User: A tyrosine on one strand of a bacterial HNH endonuclease marks the site I want a minibinder to cover.

Target sequence: MNTENKTFNIVEAAKAQKQYCDENPSPHFAPTSGRCWSCSRNIYEAVNHKGSEWNGVKYPDYVTGISVEKAGRELVTGCPHCNRSYCD

Starting binder: SMELIRQIREVVEKIREALERKKILYSKAEMRIEGDRLKLTLIYLDEDEGNTSSWMFMTFNKKNERMLRDALEEWRKWLARIEKLN

Modelled complex:
Amino acid sequence: MNTENKTFNIVEAAKAQKQYCDENPSPHFAPTSGRCWSCSRNIYEAVNHKGSEWNGVKYPDYVTGISVEKAGRELVTGCPHCNRSYCD
Amino acid sequence: SMELIRQIREVVEKIREALERKKILYSKAEMRIEGDRLKLTLIYLDEDEGNTSSWMFMTFNKKNERMLRDALEEWRKWLARIEKLN
Repeated sequence: MNTENKTFNIVEAAKAQKQYCDENPSPHFAPTSGRCWSCSRNIYEAVNHKGSEWNGVKYPDYVTGISVEKAGRELVTGCPHCNRSYCD
Repeated sequence: SMELIRQIREVVEKIREALERKKILYSKAEMRIEGDRLKLTLIYLDEDEGNTSSWMFMTFNKKNERMLRDALEEWRKWLARIEKLN
């Protein structure tokens, strides 16, 4: 799979999620500016996480955050960094 | 309705099976009923977005018909998306 198509931009992702919710009449659960009220990080900002190896299984480094592309194609219902649900 | 909850359970299970079959790391797809709340969890590493985790967490009253229909629709979209991985 091609893994290189991602864009992290707070302003553009927030716009994309609003447009998604306007075009797909869904509640807009995500904070308007993206700032998570639980962990204070912005949900549209990339955060890097170091991988590990456990029981012979290698776990790669990974990134949490909601790309512009993801925000434009699916409903955001929680924080990718702290797993807080916004649709309670 | 119990029928909507049953349909959601079926979609969640299909997602879980797809993630397992495709060997997607850092993955979980789960439905729990805790009292009057329905809790839906989807986590996986989305290789198409680089090493970004993809996720969806929904918690709502299990008798909320509108939320049940919305959840079913969104999770069906997620199933289709996950089936396109790899």

How should I read the trials?

Expert: Every structure and every effect on binding comes from computation, with nothing measured at the bench. Each trial makes substitutions in the parent sequence, the best design so far, and is compared with it. The starting binder has no reliable predicted placement on the target.

User: How does T52R/W55T/T59N stack up against the parent sequence?

Expert: Behind it in predicted binding. All three substitutions lie in the binder's third strand, adding a charge, removing a large ring and swapping a threonine for an amide. Neither design docks convincingly, so contacts cannot explain the drop.

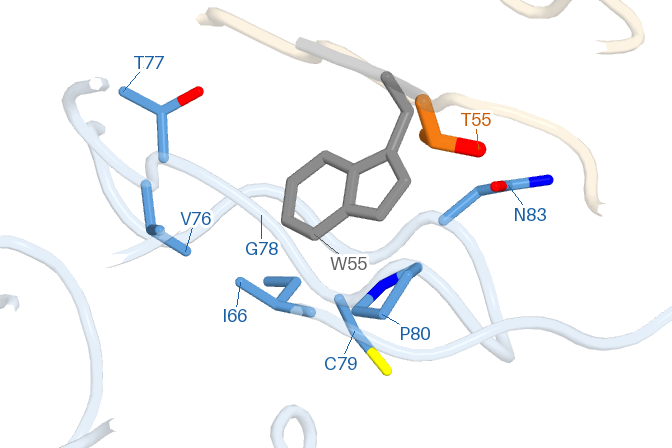
W55T near target V76, P80 and N83, with the old side chain gray, the new one orange and target residues blue. Only one of the repeated predictions is pictured each time, with dashes for its possible hydrogen bonds; the text goes by what most predictions agree on, which may be fewer bonds.

User: Does E73R make the binder stick better?

Expert: No, predicted binding stays roughly where it was. The charge reverses at this spot on the binder's second helix, and the placement remains uncertain.

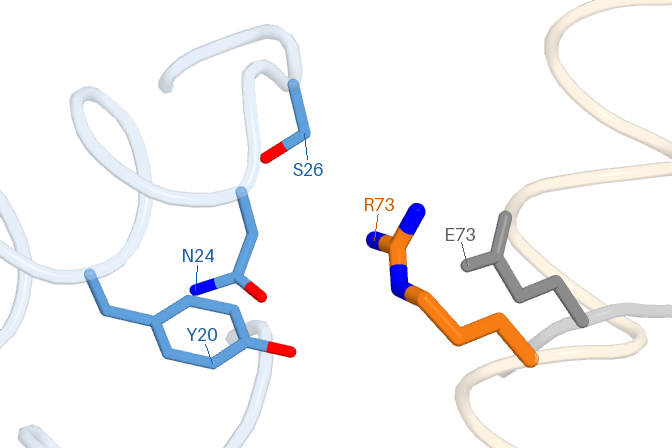
E73R with target Y20, N24 and S26.

User: I only have budget for improvements. Does Y26F/D48M qualify?

Expert: It doesn't; modelled binding goes down. Two binder loop positions become less polar, losing a hydroxyl and a negative charge, but there are no trustworthy contacts to interpret.

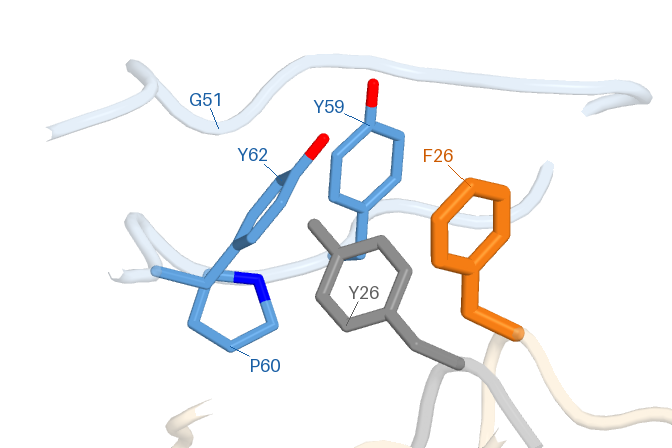
Y26F with target Y59, P60 and Y62.

User: Is the binder improved by D48H?

Expert: It appears not; the prediction hardly changes. Histidine replaces the loop aspartate, and the binder still has no settled position.

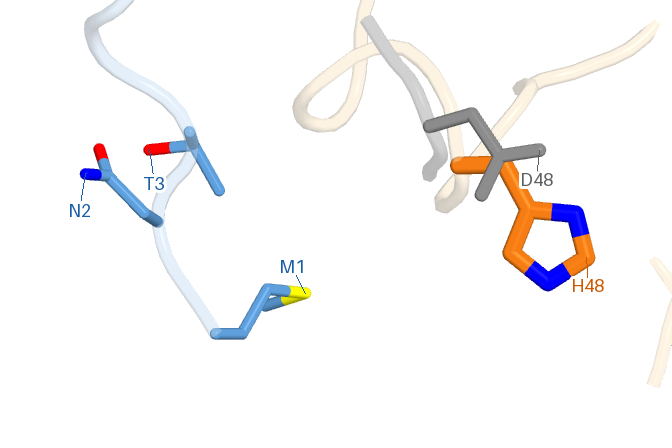
D48H with target M1, N2 and T3.

User: Is the D48H/F57L version a better binder than the parent sequence?

Expert: No, they're predicted to be on par. Pairing that histidine with a smaller hydrophobic residue in the third strand leaves the docking unresolved.

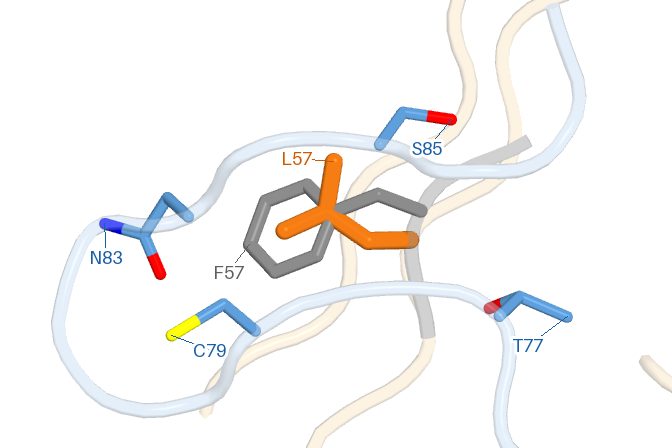
F57L with target T77, C79, N83 and S85.

User: How does E49R/M56R compare?

Expert: It falls behind in computed binding. Arginines replace a loop glutamate and a third-strand methionine, making the binder more positive. Without a dependable complex, the cause stays open.

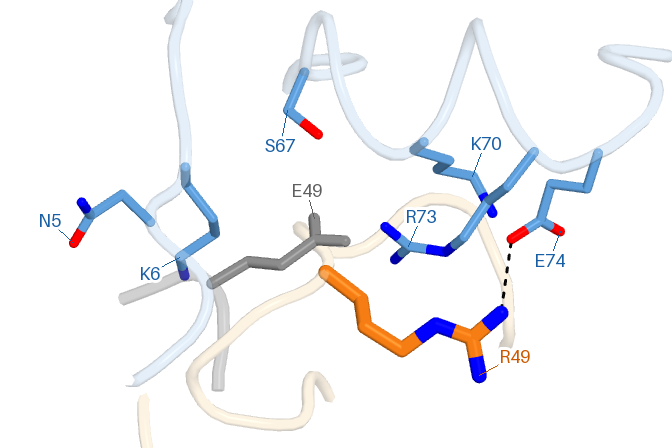
E49R with target K6, S67, K70 and R73.

User: Does L25P/T52R/T59D give a tighter hold?

Expert: No, it is predicted to weaken binding. Proline restricts a binder loop, while two third-strand threonines, whose branched shape generally suits strands, become charged residues. The placement is again too doubtful to assign blame.

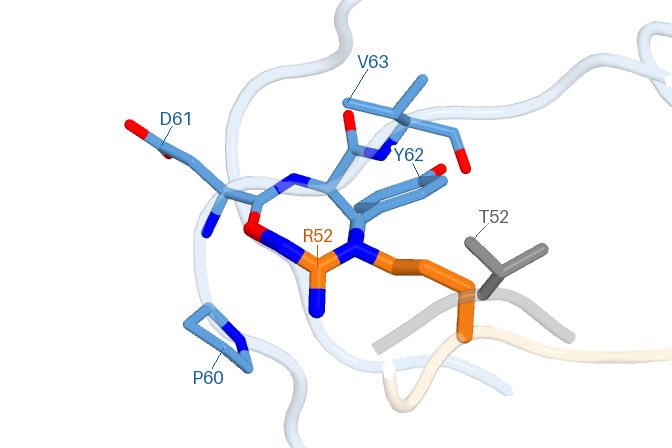
T52R, with the old binder laid onto the new pose, near target P60, D61, Y62 and V63.

User: Does S53L/W78Q earn a place in my budget?

Expert: It does; predicted binding goes up, and this becomes the parent sequence. The binder now takes a defined position. In its third strand, L53 rests against target Y62 and T64 and forms a backbone hydrogen bond with target V63. On its second helix, Q78 hydrogen-bonds to target E74.

Leucine offers the tyrosine ring a nonpolar surface that serine lacks, and glutamine gives the glutamate a flexible hydrogen-bond donor. Either could explain the gain, since they arrive together.

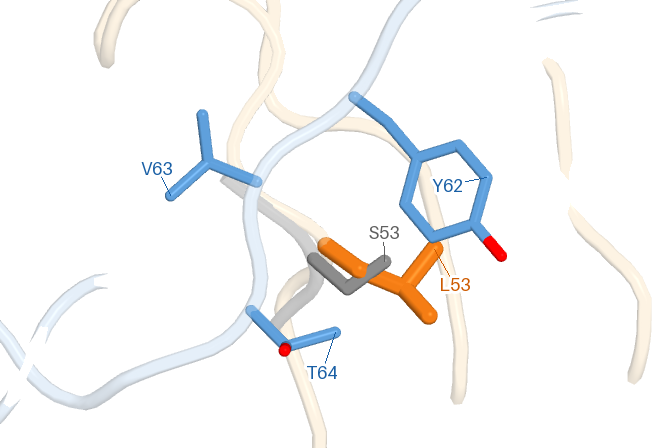
S53L with target Y62, V63 and T64.

User: Is the binder improved by E74R?

Expert: It appears not; modelled binding worsens. Binder E74, on the second helix, touches target Y20 and L75, hydrogen-bonding to the tyrosine and to the leucine's backbone. With arginine, the placement becomes uncertain again. A longer, positive side chain that cannot accept those bonds probably fits this spot poorly.

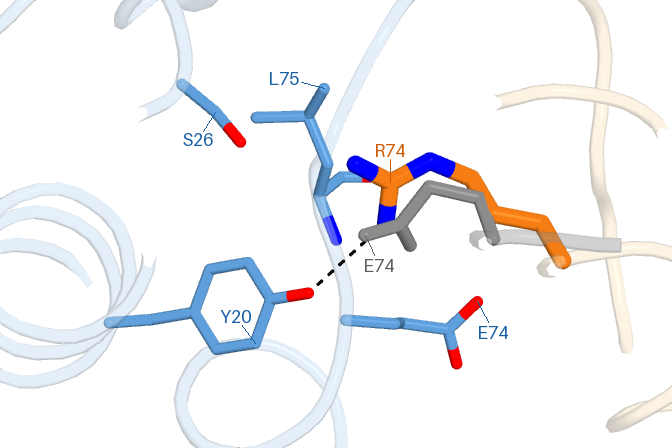
Binder E74R with target Y20, S26, E74 and L75.

User: Is D70M/K77M a better binder than the parent sequence?

Expert: No, their predicted binding is on par. On the second helix, D70 only grazes target P25, S26 and P27, whereas M70 lies against S26, P27, F29 and L75. Binder K77, however, gives up hydrogen bonds to target Y20 and N24, and its replacement just brushes Y20.

Elsewhere, binder R37 gains a salt bridge to target D88, and binder E74 stops packing against target Y20. The gains and losses may cancel, and neither substitution is kept.

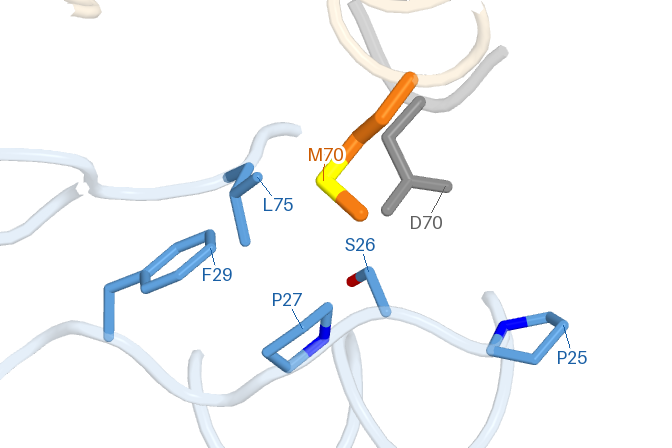
D70M with target S26, P27, F29 and L75.

User: How does W55T alone stack up?

Expert: Far ahead in predicted binding, so it joins the parent sequence. The third-strand tryptophan leans on target N83, while the threonine instead has a hydrogen bond to target K70 involving the backbone. Binder Y26 also settles against target Y59 and P60 and hydrogen-bonds to the P60 backbone, although binder F57 loses its contact with target S85.

A compact, strand-favoring residue plausibly lets the whole binder seat better. The same substitution is part of the first, losing trial, so its companions or the surrounding sequence seem to matter.

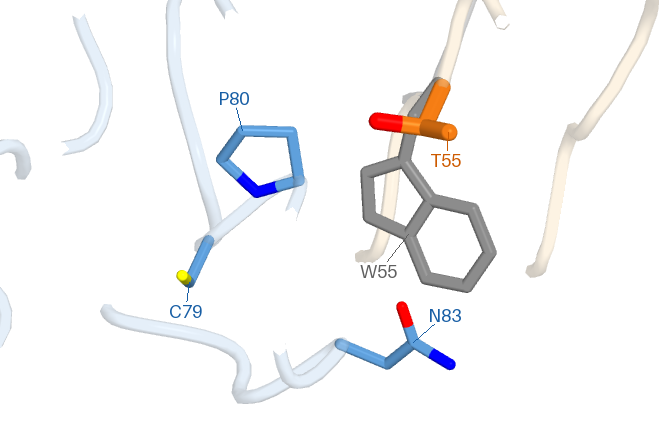
W55T with target C79, P80 and N83.

User: Does D48S/E73R make it stick better?

Expert: No, expected binding stays about the same. Binder loop position 48 makes no lasting contact with either side chain. Binder E73 skims target N24, and arginine extends that light touch to P25 and S26. Binder R66 also meets target P27, with no clear net benefit.

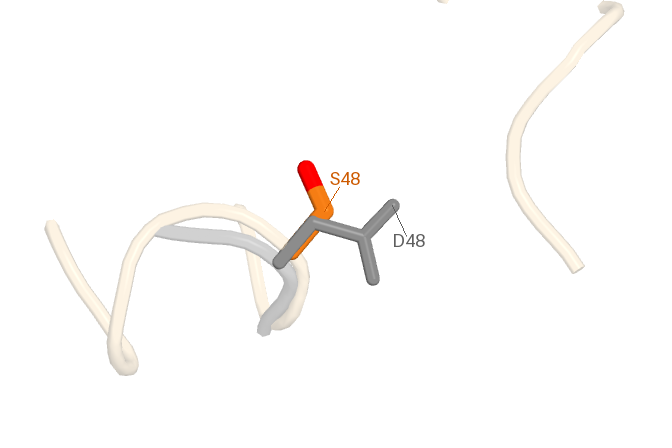
D48S, with no target residue close enough to be drawn.

User: Does T52R/T59N qualify as an improvement?

Expert: It doesn't; predicted binding drops sharply. Binder T52 lightly touches target F8, V63 and G65. Arginine presses against F8 but brings its positive charge close to target K70 and R73. Further along the strand, binder N59 keeps the hydrogen bond to target S85 but loses threonine's backbone pairing with target D88.

Repulsion and weaker pairing are both plausible causes. This pair may also be what masks W55T in the first trial.

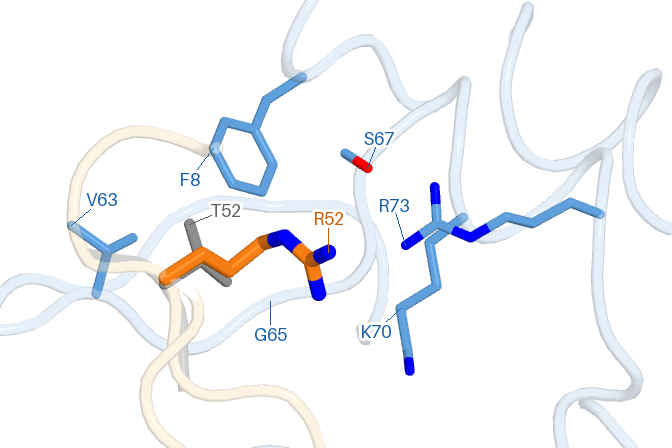
T52R with target F8, V63, K70 and R73.

User: Is the binder improved by R37A/F57V/Q78A?

Expert: It appears not; computed binding worsens. The alanines remove a salt bridge from binder R37, in the second strand, to target D88, and the hydrogen bond from binder Q78 to target E74. Binder V57 retains phenylalanine's backbone hydrogen bond to target T77 and its contact with N83. That points toward the lost polar links, though the trial cannot separate the three substitutions.

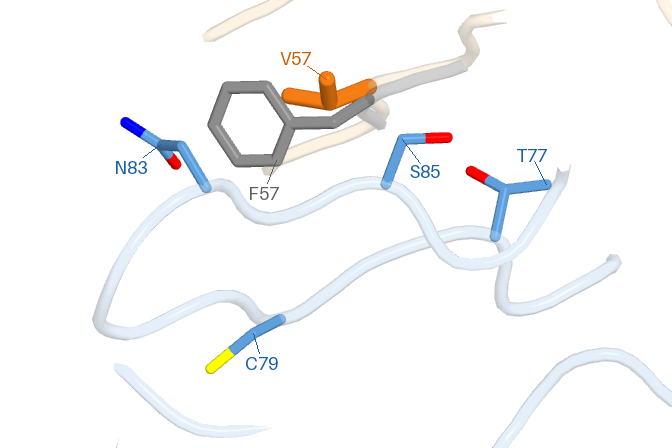
F57V with target T77, C79, N83 and S85.

User: Is the L53K/S54D/M58N version the better binder?

Expert: No, it is predicted to be far poorer. In the parent sequence, L53 covers target Y62 and T64, S54 hydrogen-bonds to target K70, and M58 nestles against target T77 and C87. The variant has no reliable placement. Replacing two hydrophobic side chains with charged or polar ones likely undermines the third strand's packing, and aspartate is generally a poor strand former, but their separate shares are unknown.

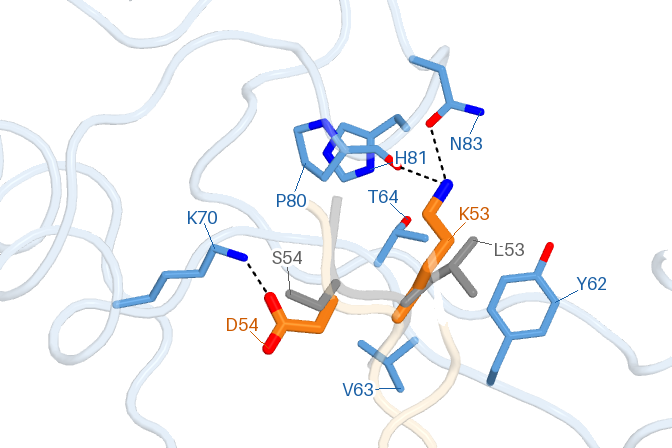
L53K/S54D with target Y62, T64, K70 and N83.

User: How does D48S/D70I/E74T stack up against the parent sequence?

Expert: Ahead of it in predicted binding, and all three are carried forward. Binder I70 sits against target P27 and F29, where aspartate only grazes P27. Binder T74 gives up glutamate's hydrogen bonds to target Y20 and L75, keeping a faint touch on L75, and binder S48 just reaches target N2. In addition, binder E49 gains a hydrogen bond to target S67, and binder R66 contacts target P27.

Covering the proline and phenylalanine with a hydrophobic residue is a reasonable explanation, but no trial isolates it, and methionine there brings no net gain alongside K77M. The bonds from binder E74 are evidently dispensable in this combination, so arginine's earlier penalty may owe more to its size or charge.

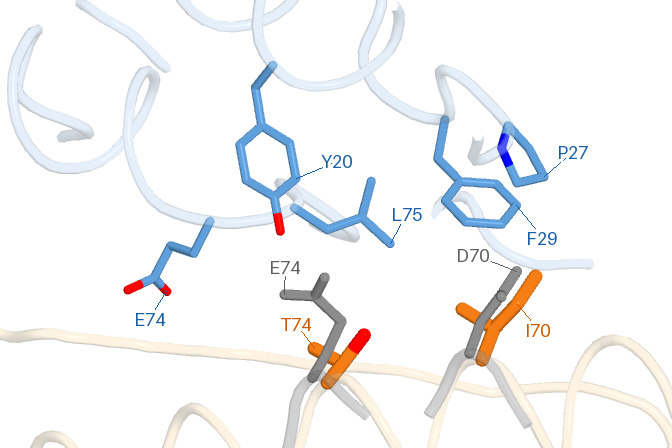
Binder E74T/D70I with target Y20, P27, F29 and L75.

User: Does L25W/F57H make the binder stick better?

Expert: No, modelled binding gets worse. Binder loop residue L25 rests on target P60, whereas tryptophan finds no stable contact, and neighboring Y26 loses its hold on target Y59 and P60. Binder H57 keeps the contacts with target T77 and N83, adding a hydrogen bond to N83 and packing against S85. The bulky tryptophan may displace the loop at a cost those additions cannot repay.

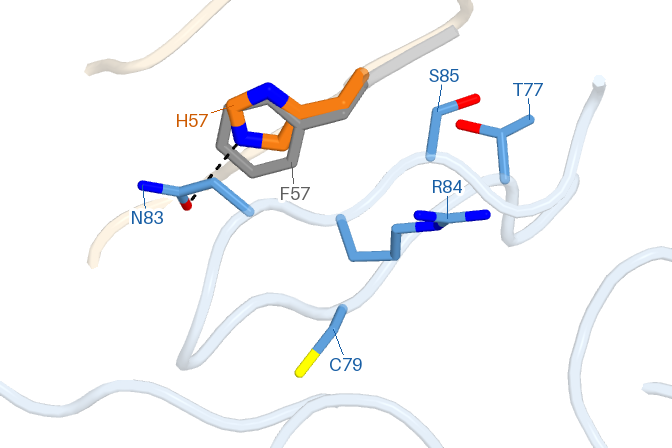
F57H with target T77, N83 and S85.

User: Would Y26F/E49Y/N51R qualify for my budget?

Expert: It wouldn't; predicted binding goes down. Without the hydroxyl, binder F26 loses the hydrogen bond to the target P60 backbone and the packing on P60 and Y62, keeping only Y59. Binder Y49 touches target K6 in place of glutamate's hydrogen bond to S67 and salt bridge to R73.

In the third strand, binder R51 preserves backbone pairing with target V63 and contacts P60, which binder L25 no longer does. The lost loop contacts probably matter, though no single substitution can be blamed.

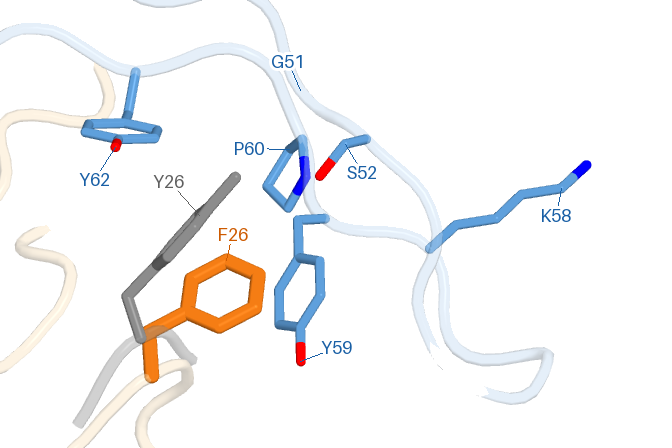
Y26F with target Y59, P60 and Y62.

User: Is the binder improved by L53M?

Expert: It appears not; predicted binding is essentially unchanged, so leucine stays. Methionine keeps the contact with target Y62 and the backbone bond to V63 while losing T64. This suggests that either hydrophobic side chain can cover the tyrosine.

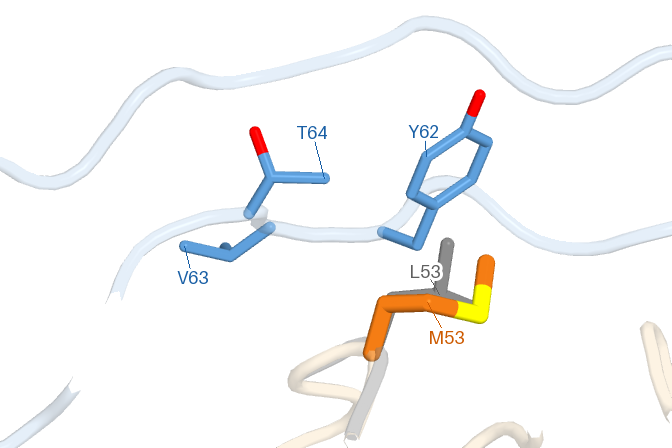
L53M with target Y62, V63 and T64.

User: Which design comes out best overall?

Expert: The one carrying D48S/S53L/W55T/D70I/E74T/W78Q. It is predicted to bind far better than the start, with a confidently modelled interface.

Its sequence: SMELIRQIREVVEKIREALERKKILYSKAEMRIEGDRLKLTLIYLDESEGNTLSTMFMTFNKKNERMLRIALETWRKQLARIEKLN

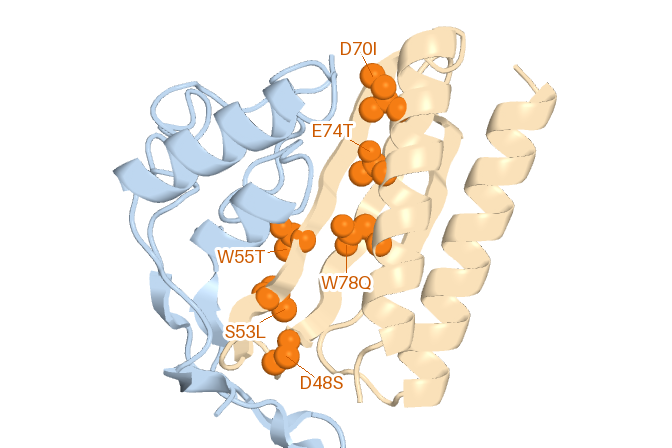
The whole final complex, with the target pale blue, the binder pale orange and side chains that differ from the start as orange spheres.

User: What does this target want from a binder?

Expert: The predictions favor a third strand that pairs its backbone with target V63 at one end and D88 at the other. Along it, they favor leucine or methionine at binder position 53 against target Y62, and compact threonine at 55, the clearest gain from a single substitution. The best design also keeps S54 bonded to target K70, hydrophobic F57 and M58 against target N83, T77 and C87, and threonine at 59.

In the binder's loops, the favored arrangement has L25 and Y26 around target P60, with acidic E49 facing target R73. On the second helix, it has hydrophobic I70 over target P27 and F29, small T74, and Q78 hydrogen-bonding to target E74. These preferences come from grouped substitutions, so each is less certain individually.

The predictions argue against tryptophan at binder position 55 and arginine at 74. More tentatively, they disfavor positive charge at 52 beside target K70 and R73, a bulky ring at 25, charged or polar replacements at 53 and 58, and stripping the polar groups from 26, 37 and 78.